# A nanobody against a peptidase M41 domain-containing protein

The starting design was a 123-residue nanobody that sat against a largely helical surface of its target, a peptidase M41 domain-containing protein from Enterobacteriaceae. All structures and binding effects were computed, not measured.

Target sequence: MCIHLNLMIFTKIIRGFISAKHEAGHWITGWILEKASKDLVIATTNNGDSYCERNPHPDFVDLEQINSHLGNRIINLLSGAKSESLVCGEFNNEIYIHLIGDYKGAWPDYFMASELFRYYYRSLNPSCRKSFDEEWNLITKKTEEIIKQHELFINSVANEAIRRISGEQSLINFSQADMLNILENHSKGSLTECH

Starting design: EVQLLESGGGEVQPGGSLRLSCAASGFTVRDHFMSWYRQAPGKQREWVSIILLTLRVIYAESVKGRFTISRDNAKNTLYLQMSSLRAEDTAVYYCARNVPDEDKRNIDLTVYWGQGTLVTVKP

Predicted structure:
Amino acid sequence: MCIHLNLMIFTKIIRGFISAKHEAGHWITGWILEKASKDLVIATTNNGDSYCERNPHPDFVDLEQINSHLGNRIINLLSGAKSESLVCGEFNNEIYIHLIGDYKGAWPDYFMASELFRYYYRSLNPSCRKSFDEEWNLITKKTEEIIKQHELFINSVANEAIRRISGEQSLINFSQADMLNILENHSKGSLTECH
Amino acid sequence: EVQLLESGGGEVQPGGSLRLSCAASGFTVRDHFMSWYRQAPGKQREWVSIILLTLRVIYAESVKGRFTISRDNAKNTLYLQMSSLRAEDTAVYYCARNVPDEDKRNIDLTVYWGQGTLVTVKP
Repeated sequence: MCIHLNLMIFTKIIRGFISAKHEAGHWITGWILEKASKDLVIATTNNGDSYCERNPHPDFVDLEQINSHLGNRIINLLSGAKSESLVCGEFNNEIYIHLIGDYKGAWPDYFMASELFRYYYRSLNPSCRKSFDEEWNLITKKTEEIIKQHELFINSVANEAIRRISGEQSLINFSQADMLNILENHSKGSLTECH
Repeated sequence: EVQLLESGGGEVQPGGSLRLSCAASGFTVRDHFMSWYRQAPGKQREWVSIILLTLRVIYAESVKGRFTISRDNAKNTLYLQMSSLRAEDTAVYYCARNVPDEDKRNIDLTVYWGQGTLVTVKP
């Protein structure tokens, strides 16, 4: 076997795995919170982009709808890095902190989440909202709950992406229907593979 | 300090078996991509097997069905069970930690190597 083919396939496996976990996190939080997630695209090389397609942002008729959507959007933005950091039912903070560092893979998501949170916090009722840090931690905990509850789904998307890797294709496409089928078949339970 | 210490190499007859071990320190094996590589005399180092964070295992085609990668999280140790060994399996085997460094545009891979353990399959 050609040495270049051996290393090329190996690199695609790791890149595809990481990207699929990241985008599956965006997909599941977008779906659970707002049914907004559509197709998912995974780049297996540095020559393309991975992304989760979604429905347009909704129209709002009052402040409560704006507040609810801001909270959901912040959770969705945090979900990629949180999904990557989830290993065998536990969040690895070293992985997470690395990903949200300046110019790292999840820095744009984290920066945007932080900016939106400033508006979200001010939109909460001042007489009963918690401190800035406590409200941020509540958002983070909700993100972690959704991601952890769907670890099997996220890992199944990553495993399927790896199964589809081929020598010349650099993009792997999942339709919304594909994603819904995976979700139906892998709703909960993640620990049996981690023994 | 991150260390990877391979053991279990030696001489074996064709068709025989060996179990390689890799004791890791300075990091948790469970949380990282762990792999085996090998380098035969006069050849470039090649990937042999990887265990992913989901515990899914993947093998190079040349060893599929004969080699089994595994780990023991309590001992922080990676294993390679080799069976049906052939002369072409003669190589120095390296335990490796694969560390992805995600840049905004790229995923770069850094590989941390052990010292290696020699496996010789007699002619």

Numbering is sequential along each chain and follows no antibody scheme. The binder's F33, Y37, W47, I50, L52 and L109 covered a hydrophobic stripe formed by target F10, I13, I14, F17 and I18. CDR2 also reached target N155 and N159, while CDR1 and CDR3 made polar contacts with neighbouring loops. Each swap was made on the current lead, initially this design.

## Step 1: L53→S

The L53→S variant's predicted affinity was far lower than the current lead's. In CDR2, L53 had rested against target F17, whereas the serine variant could not be placed reliably on the target. A small polar side chain was probably inadequate cover for the aromatic ring.

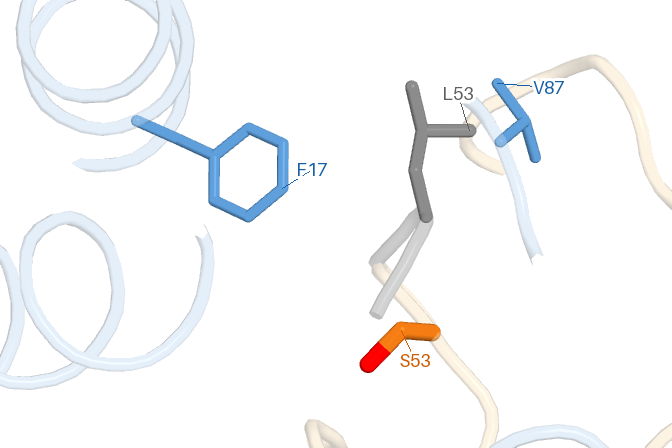
L53→S near target F17 and V87, with the old side chain gray, the new one orange and target residues blue. The close-ups each come from a single predicted structure, whose polar contacts are dashed; the text follows the consensus of the predictions, so the two can differ.

## Step 2: L53→I

Against the current lead, L53→I was predicted to make a far poorer binder. Isoleucine retained leucine's size and hydrophobicity, yet no dependable pose emerged. Fitting against target F17 apparently depended on shape too, since isoleucine branches closer to the backbone. L53 stayed.

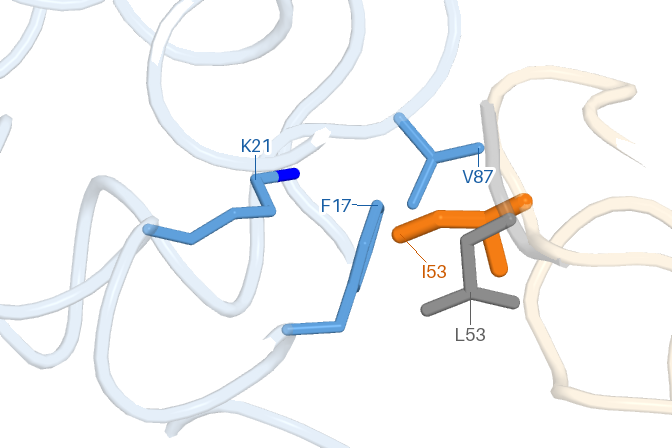
L53→I near target F17, K21 and V87.

## Step 3: K104→N

The prediction classed K104→N as roughly affinity-neutral, and it was not adopted. This CDR3 position lost its contact with target P108 but kept its backbone hydrogen bond to target Y103, an interaction that requires no particular side chain. Binder D108 gained a hydrogen bond to target N46.

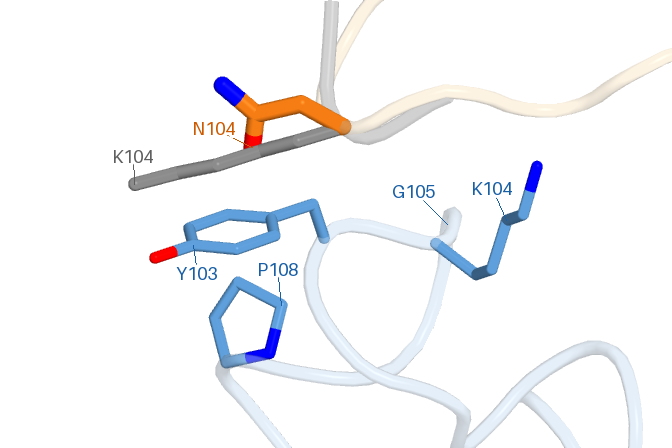
Binder K104→N near target Y103, K104, G105 and P108.

## Step 4: R56→L

When binding was modelled, the R56→L variant bound far more strongly than the current lead, and replaced it. In CDR2, arginine had only grazed target N159 and R163. Leucine settled against target N159 and I162, and binder L52 also reached I162. Better nonpolar packing, perhaps helped by removing a positive charge near target R163, plausibly outweighed the loss of binder W47's backbone hydrogen bond to target N6.

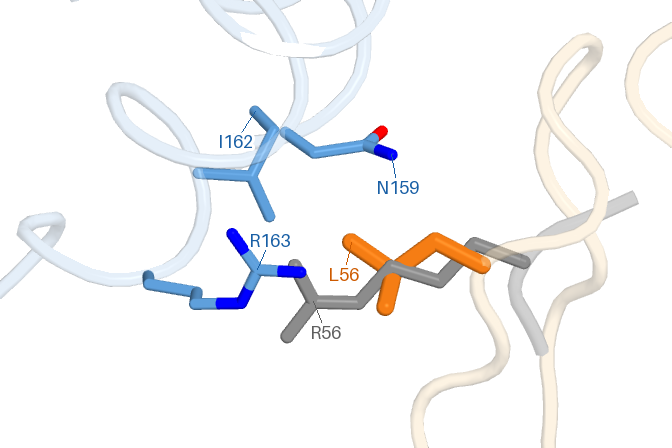
R56→L near target N159, I162 and R163.

## Step 5: D103→F

The D103→F variant's computed affinity seemed about the same as the current lead's. The CDR3 aspartate had skimmed target Y103, K104 and G105. Phenylalanine lay against target Y103, but binder K104 lost contact with target P108. The aromatic contact brought no evident net benefit, and D103 remained.

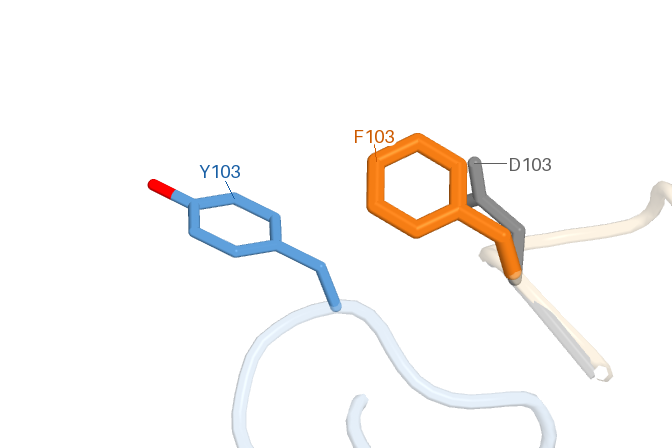
Binder D103→F beside target Y103.

## Step 6: D31→K

Relative to the current lead, D31→K was expected to leave a poorer binder. In CDR1, D31 had hydrogen-bonded to target N92, which lysine scarcely reached, and neighbouring binder R30 lost its contact with target C88. The short hydrogen-bond acceptor seemed better suited to this loop and was retained.

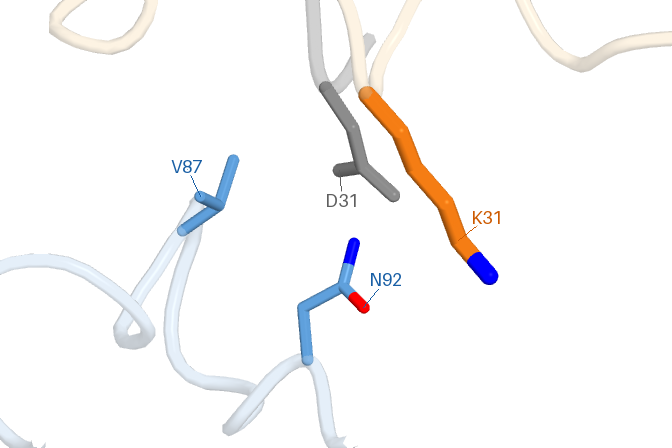
D31→K near target V87 and N92.

## Step 7: L56→H

The prediction marked L56→H as strongly affinity-reducing, so the lead kept leucine. Histidine still met target N159 but no longer I162, and binder R30 lost its salt bridge to target E90. Together with the arginine result, this suggested that position 56 needed a nonpolar partner for target I162.

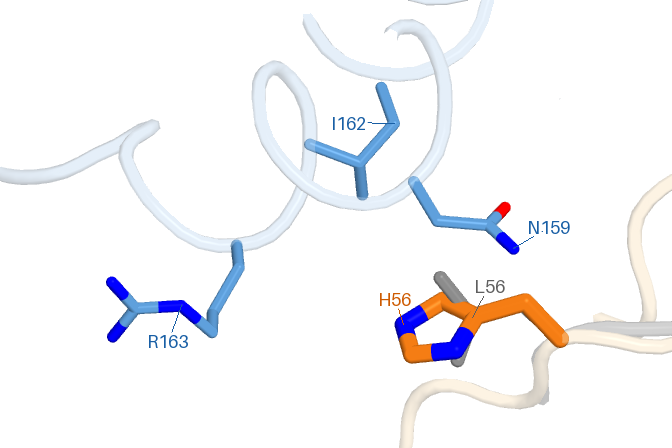
L56→H near target N159, I162 and R163.

## Step 8: I107→N

In the binding calculation, the I107→N variant held the target less strongly than the current lead. In CDR3, I107 had leaned on target R15 and made backbone hydrogen bonds to target R15 and N46. Asparagine exchanged these for a backbone hydrogen bond to target T11, while the contacts of binder D101 and E102 rearranged. Isoleucine, which was kept, probably helped seat the loop.

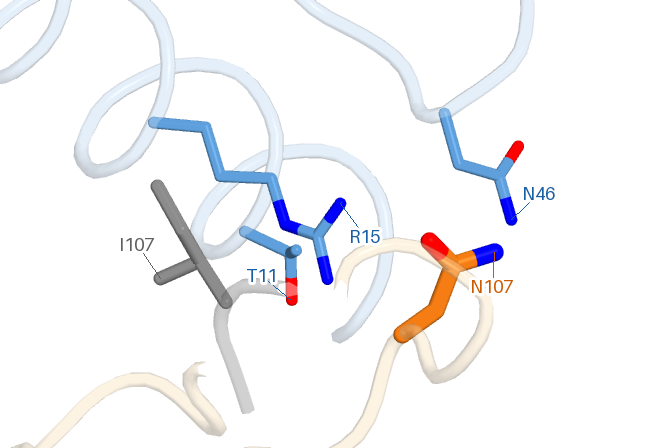
I107→N near target T11, R15 and N46.

## Step 9: L52→V

The L52→V variant's modelled affinity appeared far lower than the current lead's. In CDR2, leucine had spanned target I13, F17 and I162, whereas valine touched only the latter two. Binder Y37 also lost contact with target L7. Valine was probably too short to fill this hydrophobic site, and L52 stayed.

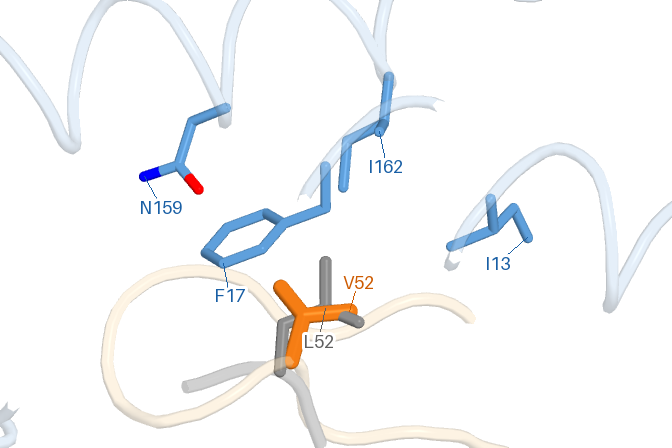
L52→V near target I13, F17, N159 and I162.

## Step 10: F33→D

Against the current lead, F33→D was predicted to yield a much poorer binder and was discarded. The CDR1 ring had covered target I14, F17 and I18, but with aspartate the binding arrangement became uncertain. Burying a charge among these nonpolar side chains would likely be costly, as would losing the ring.

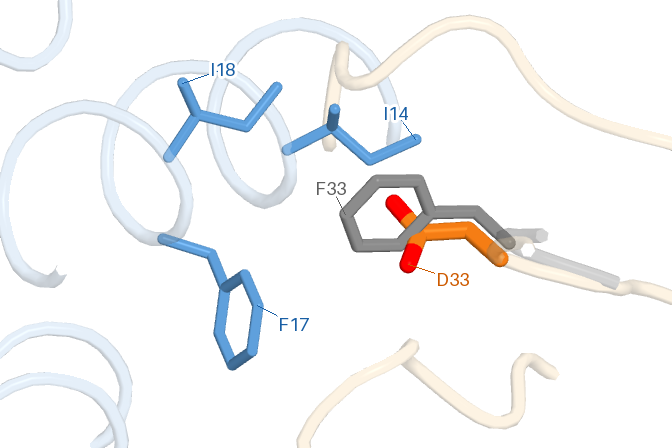
F33→D near target I14, F17 and I18.

## Step 11: S35→K

The computed effect of S35→K was strongly affinity-reducing, leaving the lead unchanged. At the end of CDR1, S35 had nestled against target F10. Lysine gave no trustworthy pose, presumably because this close-packed spot could not accommodate its length and charge.

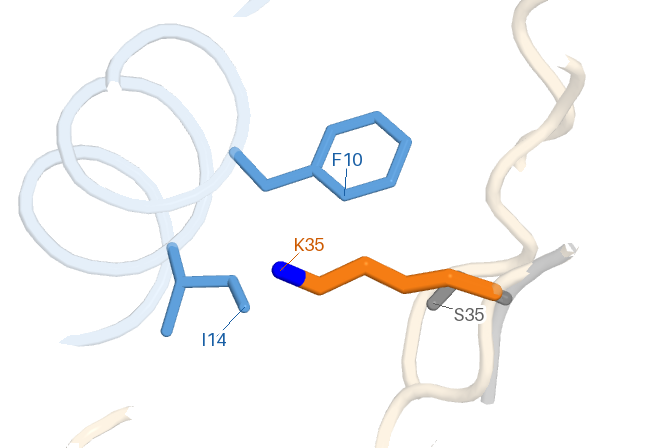
S35→K near target F10 and I14.

## Step 12: S35→G

Assessed for binding, the S35→G variant was predicted to be weaker than the current lead. Glycine gave up the contact with target F10, and binder Q44, W47 and L109 each lost some packing. With lysine, this suggested room for a small side chain and a cost for leaving it empty. Serine remained.

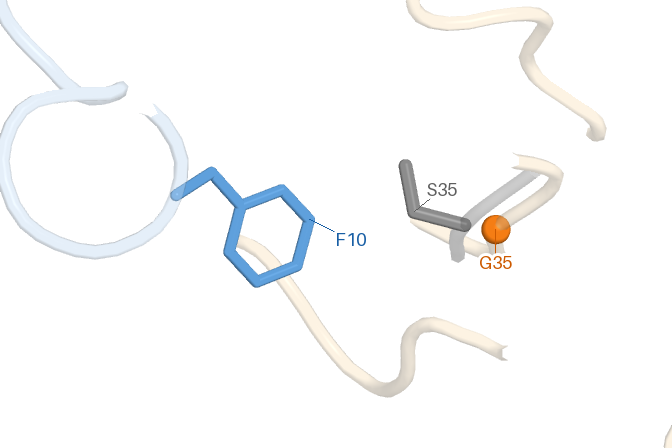
S35→G beside target F10.

## Step 13: T54→A

The T54→A variant's predicted affinity fell far below the current lead's. In CDR2, threonine had touched target F17, N155 and N159 and hydrogen-bonded to N159. Alanine made no lasting contact, and binder F33, S35 and Y37 lost some packing. Threonine was kept; both its hydroxyl and its bulk may have mattered, as the swap removed them together.

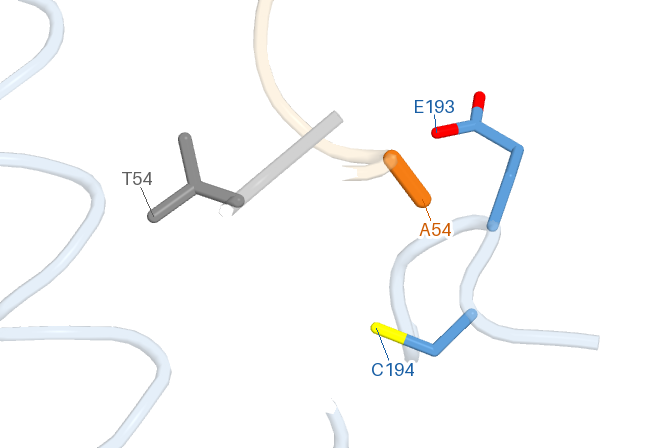
T54→A with target E193 and C194.

## Step 14: N98→T

Compared with the current lead, N98→T was predicted to give a better binder and was carried forward. At the base of CDR3, asparagine had contacted target I14, whereas threonine lay against target F10. Binder W47 also regained its backbone hydrogen bond to target N6. Threonine's methyl group plausibly suited the hydrophobic stripe better than an amide.

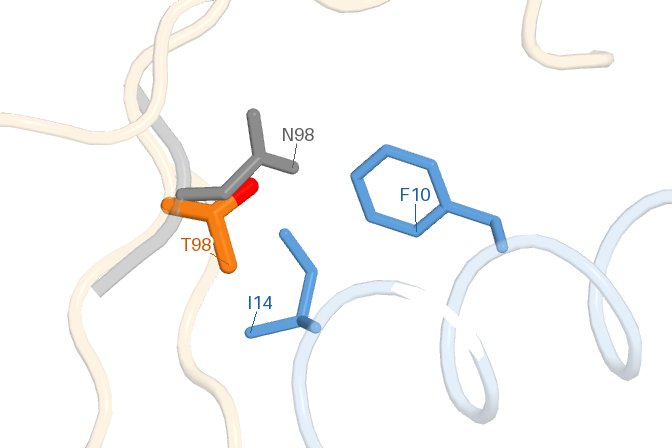
N98→T near target F10 and I14.

## Step 15: K104→G

The prediction classed K104→G as affinity-enhancing, and the variant became the current lead. Glycine shed lysine's packing against target Y103 and P108 but preserved the backbone hydrogen bond to Y103. Binder R105 gained a salt bridge to target D49. Because asparagine had been neutral here in an earlier lead, glycine's backbone freedom seemed a likelier cause than charge removal alone.

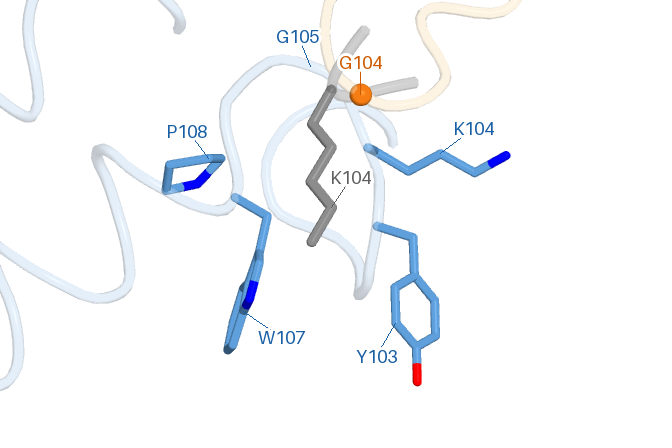
Binder K104→G near target Y103, K104, G105, W107 and P108.

## Step 16: V57→T/I58→V

When binding was computed, the V57→T/I58→V variant bound more strongly than the current lead, and both CDR2 swaps were kept. Neither residue at position 57 touched the target consistently. At position 58, valine retained the contact with target I13 but lost that with I162. These contacts did not explain the gain, and neither swap could be credited alone.

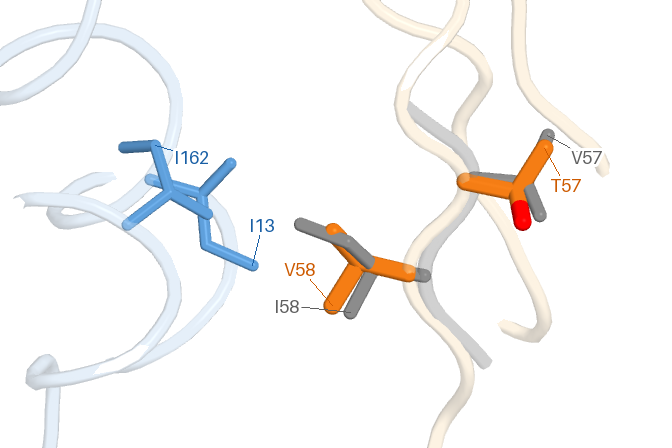
V57→T/I58→V with target I13 and I162.

## The final design

The best design combined R56→L/V57→T/I58→V/N98→T/K104→G. It was predicted to bind far better than the start, with a confidently modelled interface.

Final sequence: EVQLLESGGGEVQPGGSLRLSCAASGFTVRDHFMSWYRQAPGKQREWVSIILLTLLTVYAESVKGRFTISRDNAKNTLYLQMSSLRAEDTAVYYCARTVPDEDGRNIDLTVYWGQGTLVTVKP

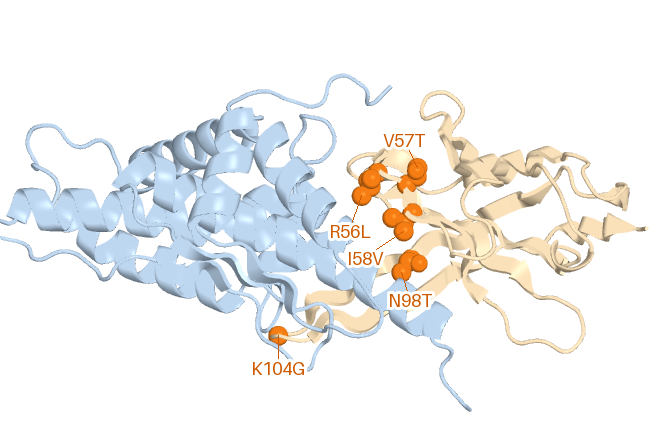
The whole final complex, with the target pale blue, the binder pale orange and side chains that differ from the start as orange spheres.

## What this target wanted from a binder

The predictions favoured closely fitted nonpolar side chains over the target's F10–I18 stripe and adjacent I162. On the binder, that meant an aromatic ring at 33, leucines at 52, 53 and 56, a small serine at 35 and threonine at 98. Around this core they favoured binder T54 hydrogen-bonded to target N159, binder D31 paired with target N92, and binder I107 against target R15. Glycine was preferred at binder position 104, where the backbone made the contact.

The changes to avoid were charged or polar replacements for the hydrophobic anchors, lysine at 31 or 35, trimming the side chain at 35 or 54, and β-branched substitutes for leucine at 52 or 53. At those two positions, even a hydrophobic replacement sharply lowered predicted affinity when its shape differed.